# An antibody Fv against an Immunity protein 30 domain

The starting design is an antibody Fv set across the helices and amino-terminal segment of an Immunity protein 30 domain-containing protein from Komagataeibacter xylinus. All structures are predicted, and every binding outcome is computed from them rather than measured.

Target sequence: MIYEGPRDMTDQEIEAVLSDSAAGARRRIEAVLSAIYYGECEWAGDILIKEFSRADEDERISLCILSGTYYLMRKTTYRIRESLALAKAFHKTVNKQIPYAEGTVQDCIEELEHCMKIFGKK

Starting design: VH: QVQLVQSGAEVKKPGASVKVSCKASGYISILDVSHWVRQAPGQGLEWMGNIIFLFNKANYAEKFKNRVTMTRDTSISTAYMELSRLRSDDTAVYYCARSTMSSGILYWGQGTLVTVSS VL: DIVMTQSPLSLPVTPGEPASISCRSSQNLLYNGFFTYLEWYLQKPGQSPQLLIYKASRRYSGVPDRFSGSGSGTDFTLKISRVEAEDVGVYYCFQDLQLPLTFGQGTKVEIK

Heavy- and light-chain residues carry the prefixes H: and L:, and target residues have none. Numbering runs sequentially along each chain, without an antibody numbering scheme.

The heavy chain covers a largely nonpolar helical surface around I29, L33, I65 and L66, and surrounds Y3. The light chain touches M1, I2, L72 and H114, and presents basic side chains to the acidic D107, E110 and E111. Each mutant is compared with the baseline, the best design up to that point.

## The Y100 loop and the helical face

Checked in silico, L:Y60F looks like a binder upgrade. The CDR-L2 tyrosine has no stable contact with the target, whereas phenylalanine rests against Y100. Without the hydroxyl, the ring may settle more readily beside its aromatic partner. H:Y27 also gains I98 and P99 in the same loop, and L:N32 reaches K75. This mutant becomes the baseline.

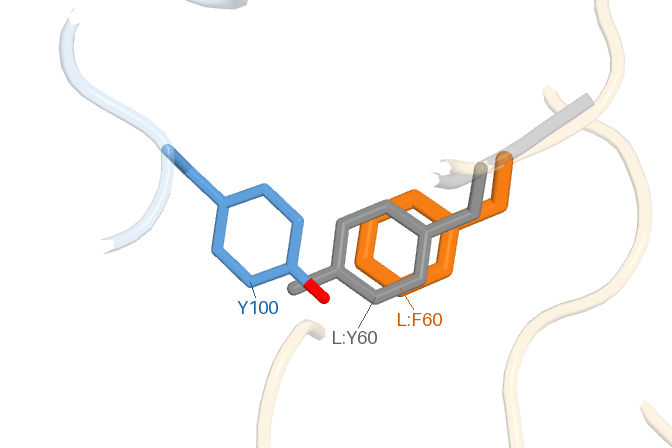
L:Y60F beside Y100, with the old side chain in gray, the new one in orange and target residues in blue. Each close-up shows one of several predicted models, with close polar atoms joined by dashes; the text goes by what most predictions agree on, which may be fewer bonds.

The predicted effect of H:L31I on binding, judged against the baseline, is a large reduction. This CDR-H1 leucine spans I29, S62, I65 and L66, but isoleucine loses S62 and I65. The two are equally large and similarly hydrophobic, so shape is the likely cause: isoleucine branches next to the backbone and carries less bulk at its tip. The H:Y27 contact with P99 also disappears. Leucine stays.

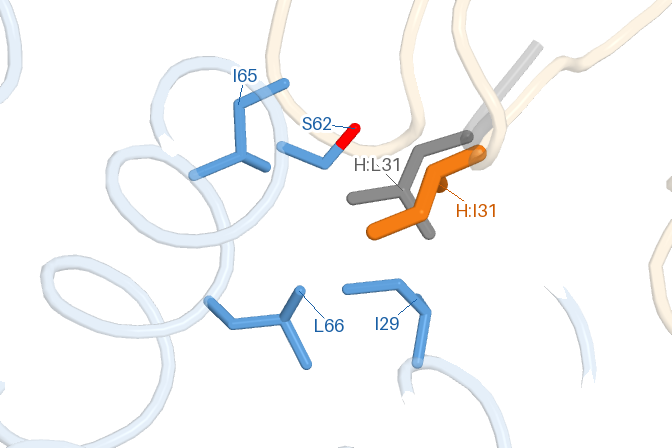
H:L31I among I29, S62, I65 and L66.

## CDR-H3 and CDR-H2

Introduced into the baseline, H:S102R produces a predicted gain in binding. The CDR-H3 serine only grazes I65. Arginine lies along I2 and I65 and forms a salt bridge with E111, although the bridges from H:K57 to E4 and from L:R58 to D107 are lost. The gain plausibly comes from filling more of the space while giving E111 a complementary polar partner. The substitution is carried forward.

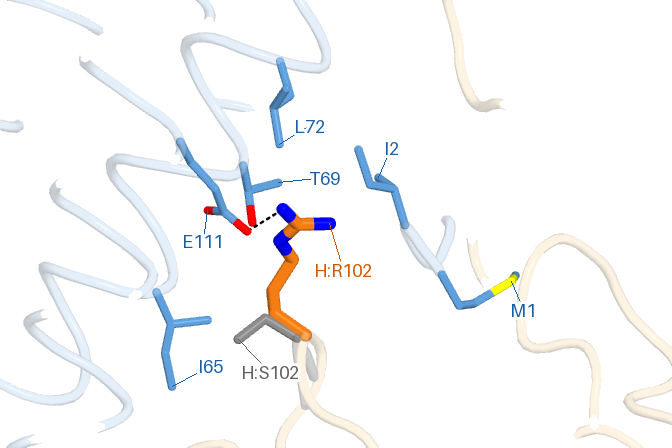
H:S102R with I2, I65, T69 and E111.

Once H:L54W is in the sequence, affinity is expected to be lower. Leucine in CDR-H2 touches R26, I29 and E30, while tryptophan retains only R26. The neighbouring H:F55 gives up G5 and P6 and picks up E30, and H:M101 loses Y3. The rigid indole seems to fit this helix poorly and to disturb the residues around it. The baseline keeps leucine.

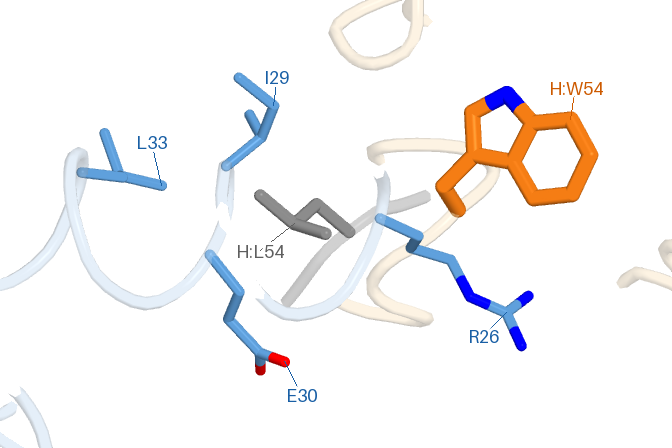
H:L54W beside R26, I29, E30 and L33.

For this binder, H:R102E is predicted to hinder binding severely. Glutamate still touches I65, but loses I2 and replaces the salt bridge with a negative charge close to E111. Repulsion between the carboxylates is the natural explanation. Farther away, L:F34 loses I118 and F119, suggesting that the disturbance spreads. Arginine is retained.

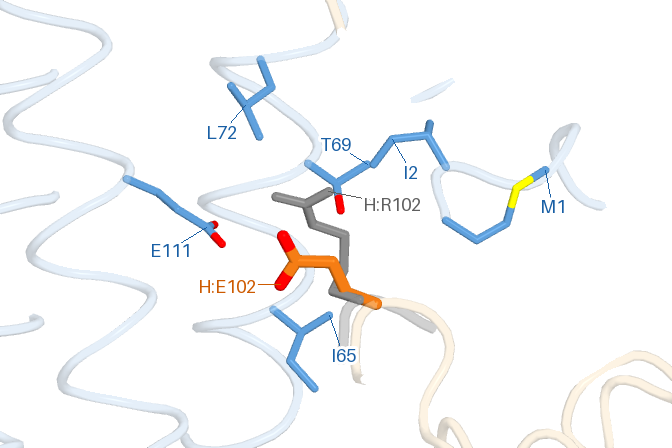
H:R102E with I2, I65, T69 and E111.

## The light-chain loops

L:D96I leaves modelled affinity about as it is. The CDR-L3 aspartate lies against M1 and shares a backbone-to-backbone hydrogen bond with it. Isoleucine loses the close packing but keeps the bond, which needs no particular side chain and may account for the tolerance. Elsewhere, H:T100 gains Y100 and H:R102 loses I2. The baseline stands.

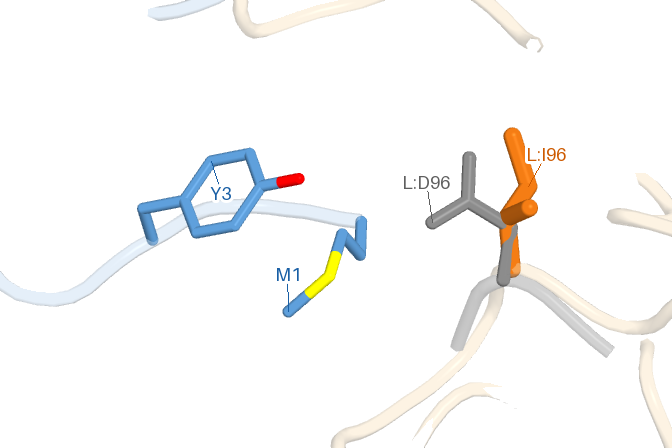
L:D96I near M1 and Y3.

Tested computationally, L:F34V looks like an upgrade. At this CDR-L1 position, phenylalanine and valine both touch L72, H114, I118 and F119, so their own contacts do not explain the gain. H:R102 now reaches T69, however, and L:K55 lies closer against E111. A smaller hydrophobic group may let the surrounding interface close more snugly. Valine enters the baseline.

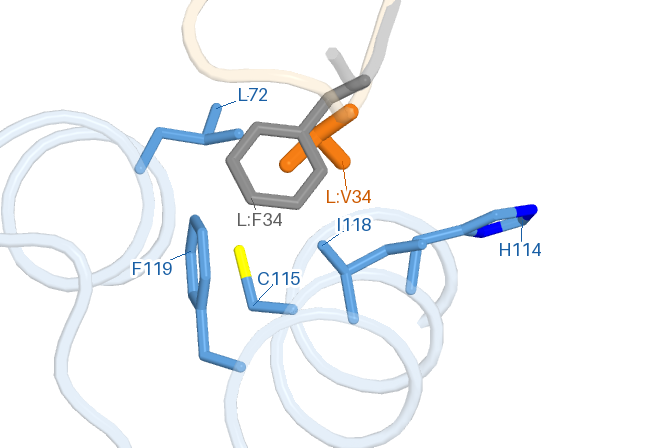
L:F34V among L72, H114, C115, I118 and F119.

The computed effect of L:Y31F, relative to this baseline, is essentially neutral. Both rings sit against I2 and L72 from CDR-L1, and H:R102 loses its packing with T69. The hydroxyl apparently adds little where both partners are aliphatic. Tyrosine is kept.

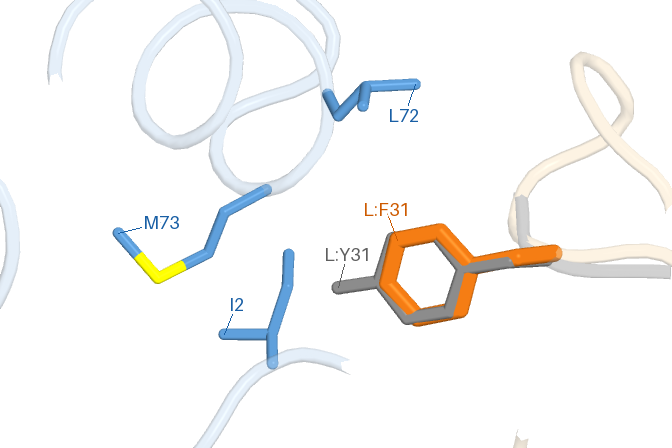
L:Y31F beside I2, L72 and M73.

## Heavy-chain contacts with the helices and amino terminus

Placed in the baseline, H:R102N produces no clear change in predicted binding. Arginine touches I2, I65 and T69, hydrogen-bonds to T69 and pairs with E111. Asparagine keeps I2, hydrogen-bonds to E111 and makes a backbone bond with M1, while L:D96 loses its own backbone bond to that residue. Taken with the serine and glutamate results, this suggests that a hydrogen-bond donor able to reach E111 can serve without a positive charge. Arginine remains in place.

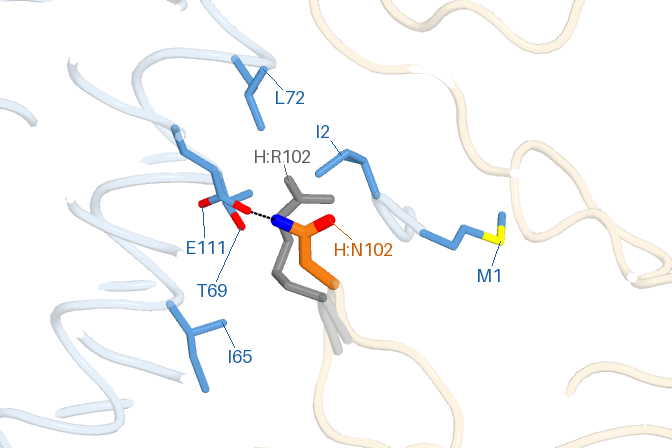
H:R102N with M1, I2, I65, T69 and E111.

With H:L31F in the sequence, expected affinity is about the same. Phenylalanine preserves leucine's contacts with I29, S62, I65 and L66 and adds L33. That addition may be offset elsewhere in CDR-H1, where H:Y27 loses I98 and P99 and H:I30 loses A25. The site thus appears to accept extra bulk more easily than the early branch of isoleucine. The substitution is not adopted.

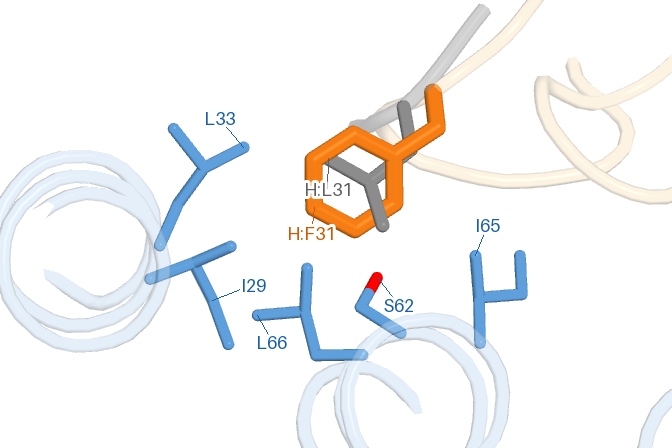
H:L31F among I29, L33, S62, I65 and L66.

In this binder, H:V33L is predicted to be roughly binding-neutral. Either aliphatic side chain meets the Y3 ring from CDR-H1, but with leucine present H:M101 no longer does. The larger residue may simply take over some of its neighbour's share of the ring. Valine stays.

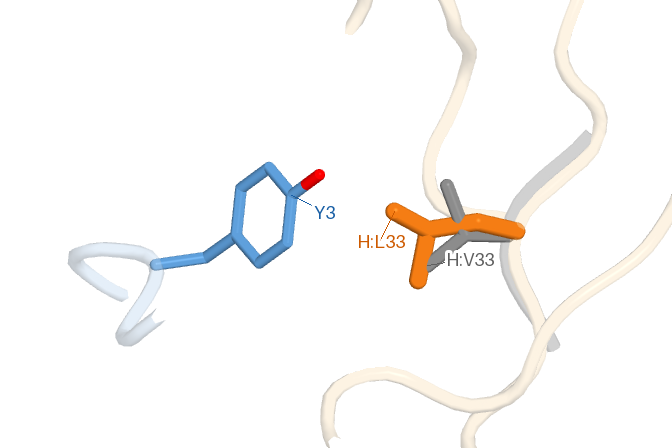
H:V33L against Y3.

## Around I2, Y3 and I118

L:Y31M leaves computed affinity largely unchanged. Methionine keeps tyrosine's contacts with I2 and L72 and adds M1. Nearby, L:V34 gains C115 and H:R102 hydrogen-bonds to the M1 backbone, but H:R102 loses I2 and L:F35 loses L72. Since tyrosine, phenylalanine and methionine fare alike, nonpolar coverage probably matters more here than aromaticity. The baseline is unaltered.

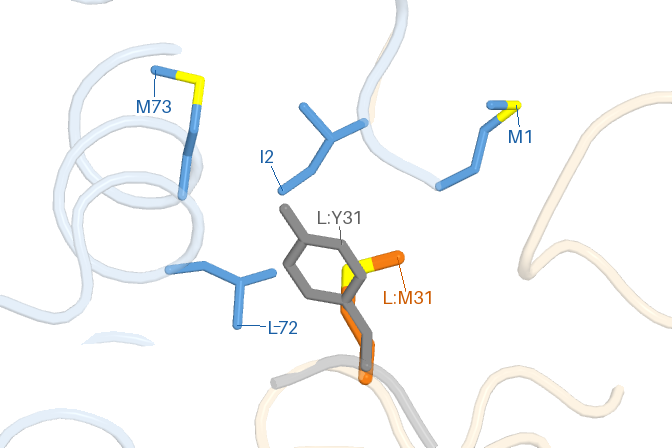
L:Y31M beside M1, I2, L72 and M73.

Examined in silico, H:I52L looks like a wash. Both isomers contact Y3 from CDR-H2, while H:Y27 trades P99 for D58 and H:F55 loses G5. Resting against a single ring seems less sensitive to branching than spanning several helical residues, as H:L31 does. Isoleucine is retained.

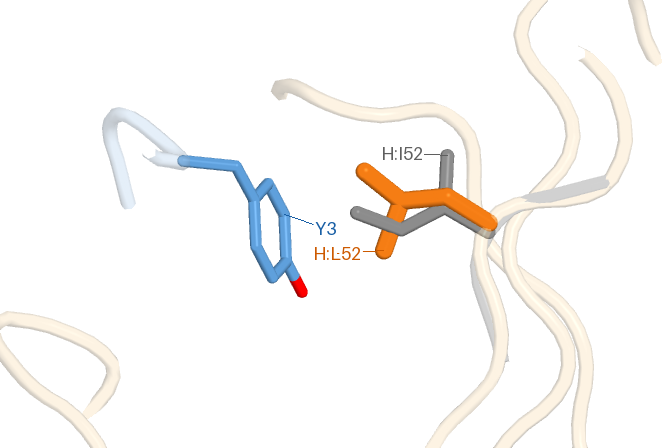
H:I52L against Y3.

The modelled effect of L:G33K on binding is about neutral. Glycine and lysine alike only brush I118, so this CDR-L1 position probably lies at the rim, where the added charge finds no partner. The baseline keeps glycine.

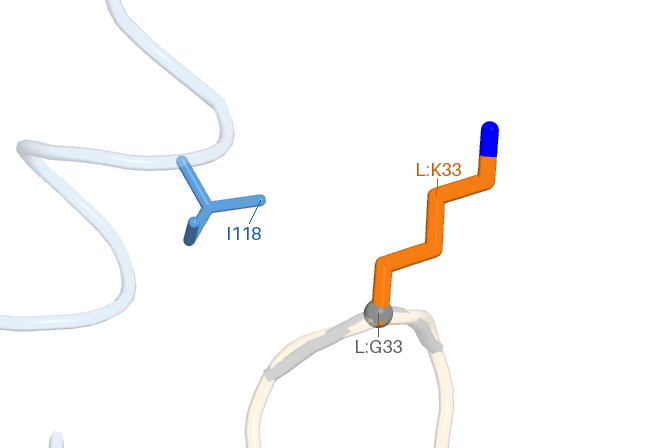
L:G33K near I118.

## The assembled interface

The best design overall combines L:Y60F, H:S102R and L:F34V. It is predicted to bind far better than the starting design, and its modelled interface is a confident one.

Final design: VH: QVQLVQSGAEVKKPGASVKVSCKASGYISILDVSHWVRQAPGQGLEWMGNIIFLFNKANYAEKFKNRVTMTRDTSISTAYMELSRLRSDDTAVYYCARSTMRSGILYWGQGTLVTVSS VL: DIVMTQSPLSLPVTPGEPASISCRSSQNLLYNGVFTYLEWYLQKPGQSPQLLIYKASRRFSGVPDRFSGSGSGTDFTLKISRVEAEDVGVYYCFQDLQLPLTFGQGTKVEIK

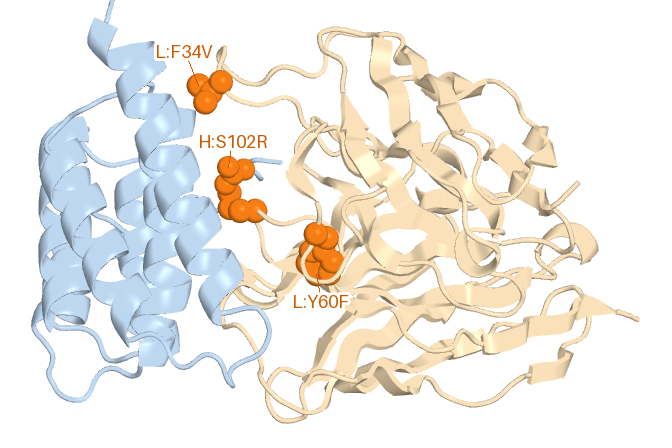
The whole final complex, with the target in pale blue, the binder in pale orange and the side chains that differ from the start as orange spheres.

On the heavy chain, the predictions favor a hydrophobic side chain at H:31 that spans I29, S62, I65 and L66, with leucine and phenylalanine both serving. They prefer leucine at H:54, beside R26 and E30, and a donor that reaches E111 from H:102, either arginine or asparagine. Around Y3, the aliphatic positions H:33 and H:52 each tolerate leucine.

On the light chain, they favor phenylalanine at L:60 against Y100, compact valine at L:34 against L72, H114, I118 and F119, and nonpolar coverage of I2 and L72 from L:31. The salt bridges from L:K55 to E111 and from L:R58 to E110 complement the acidic helix, though neither position is tested by substitution.

The predictions argue most strongly against a negative charge at H:102 and against isoleucine's early branch at H:31, and also against tryptophan's bulk at H:54. Overall, they favor hydrophobic groups shaped to each patch, with basic or hydrogen-bonding partners facing the target's acids.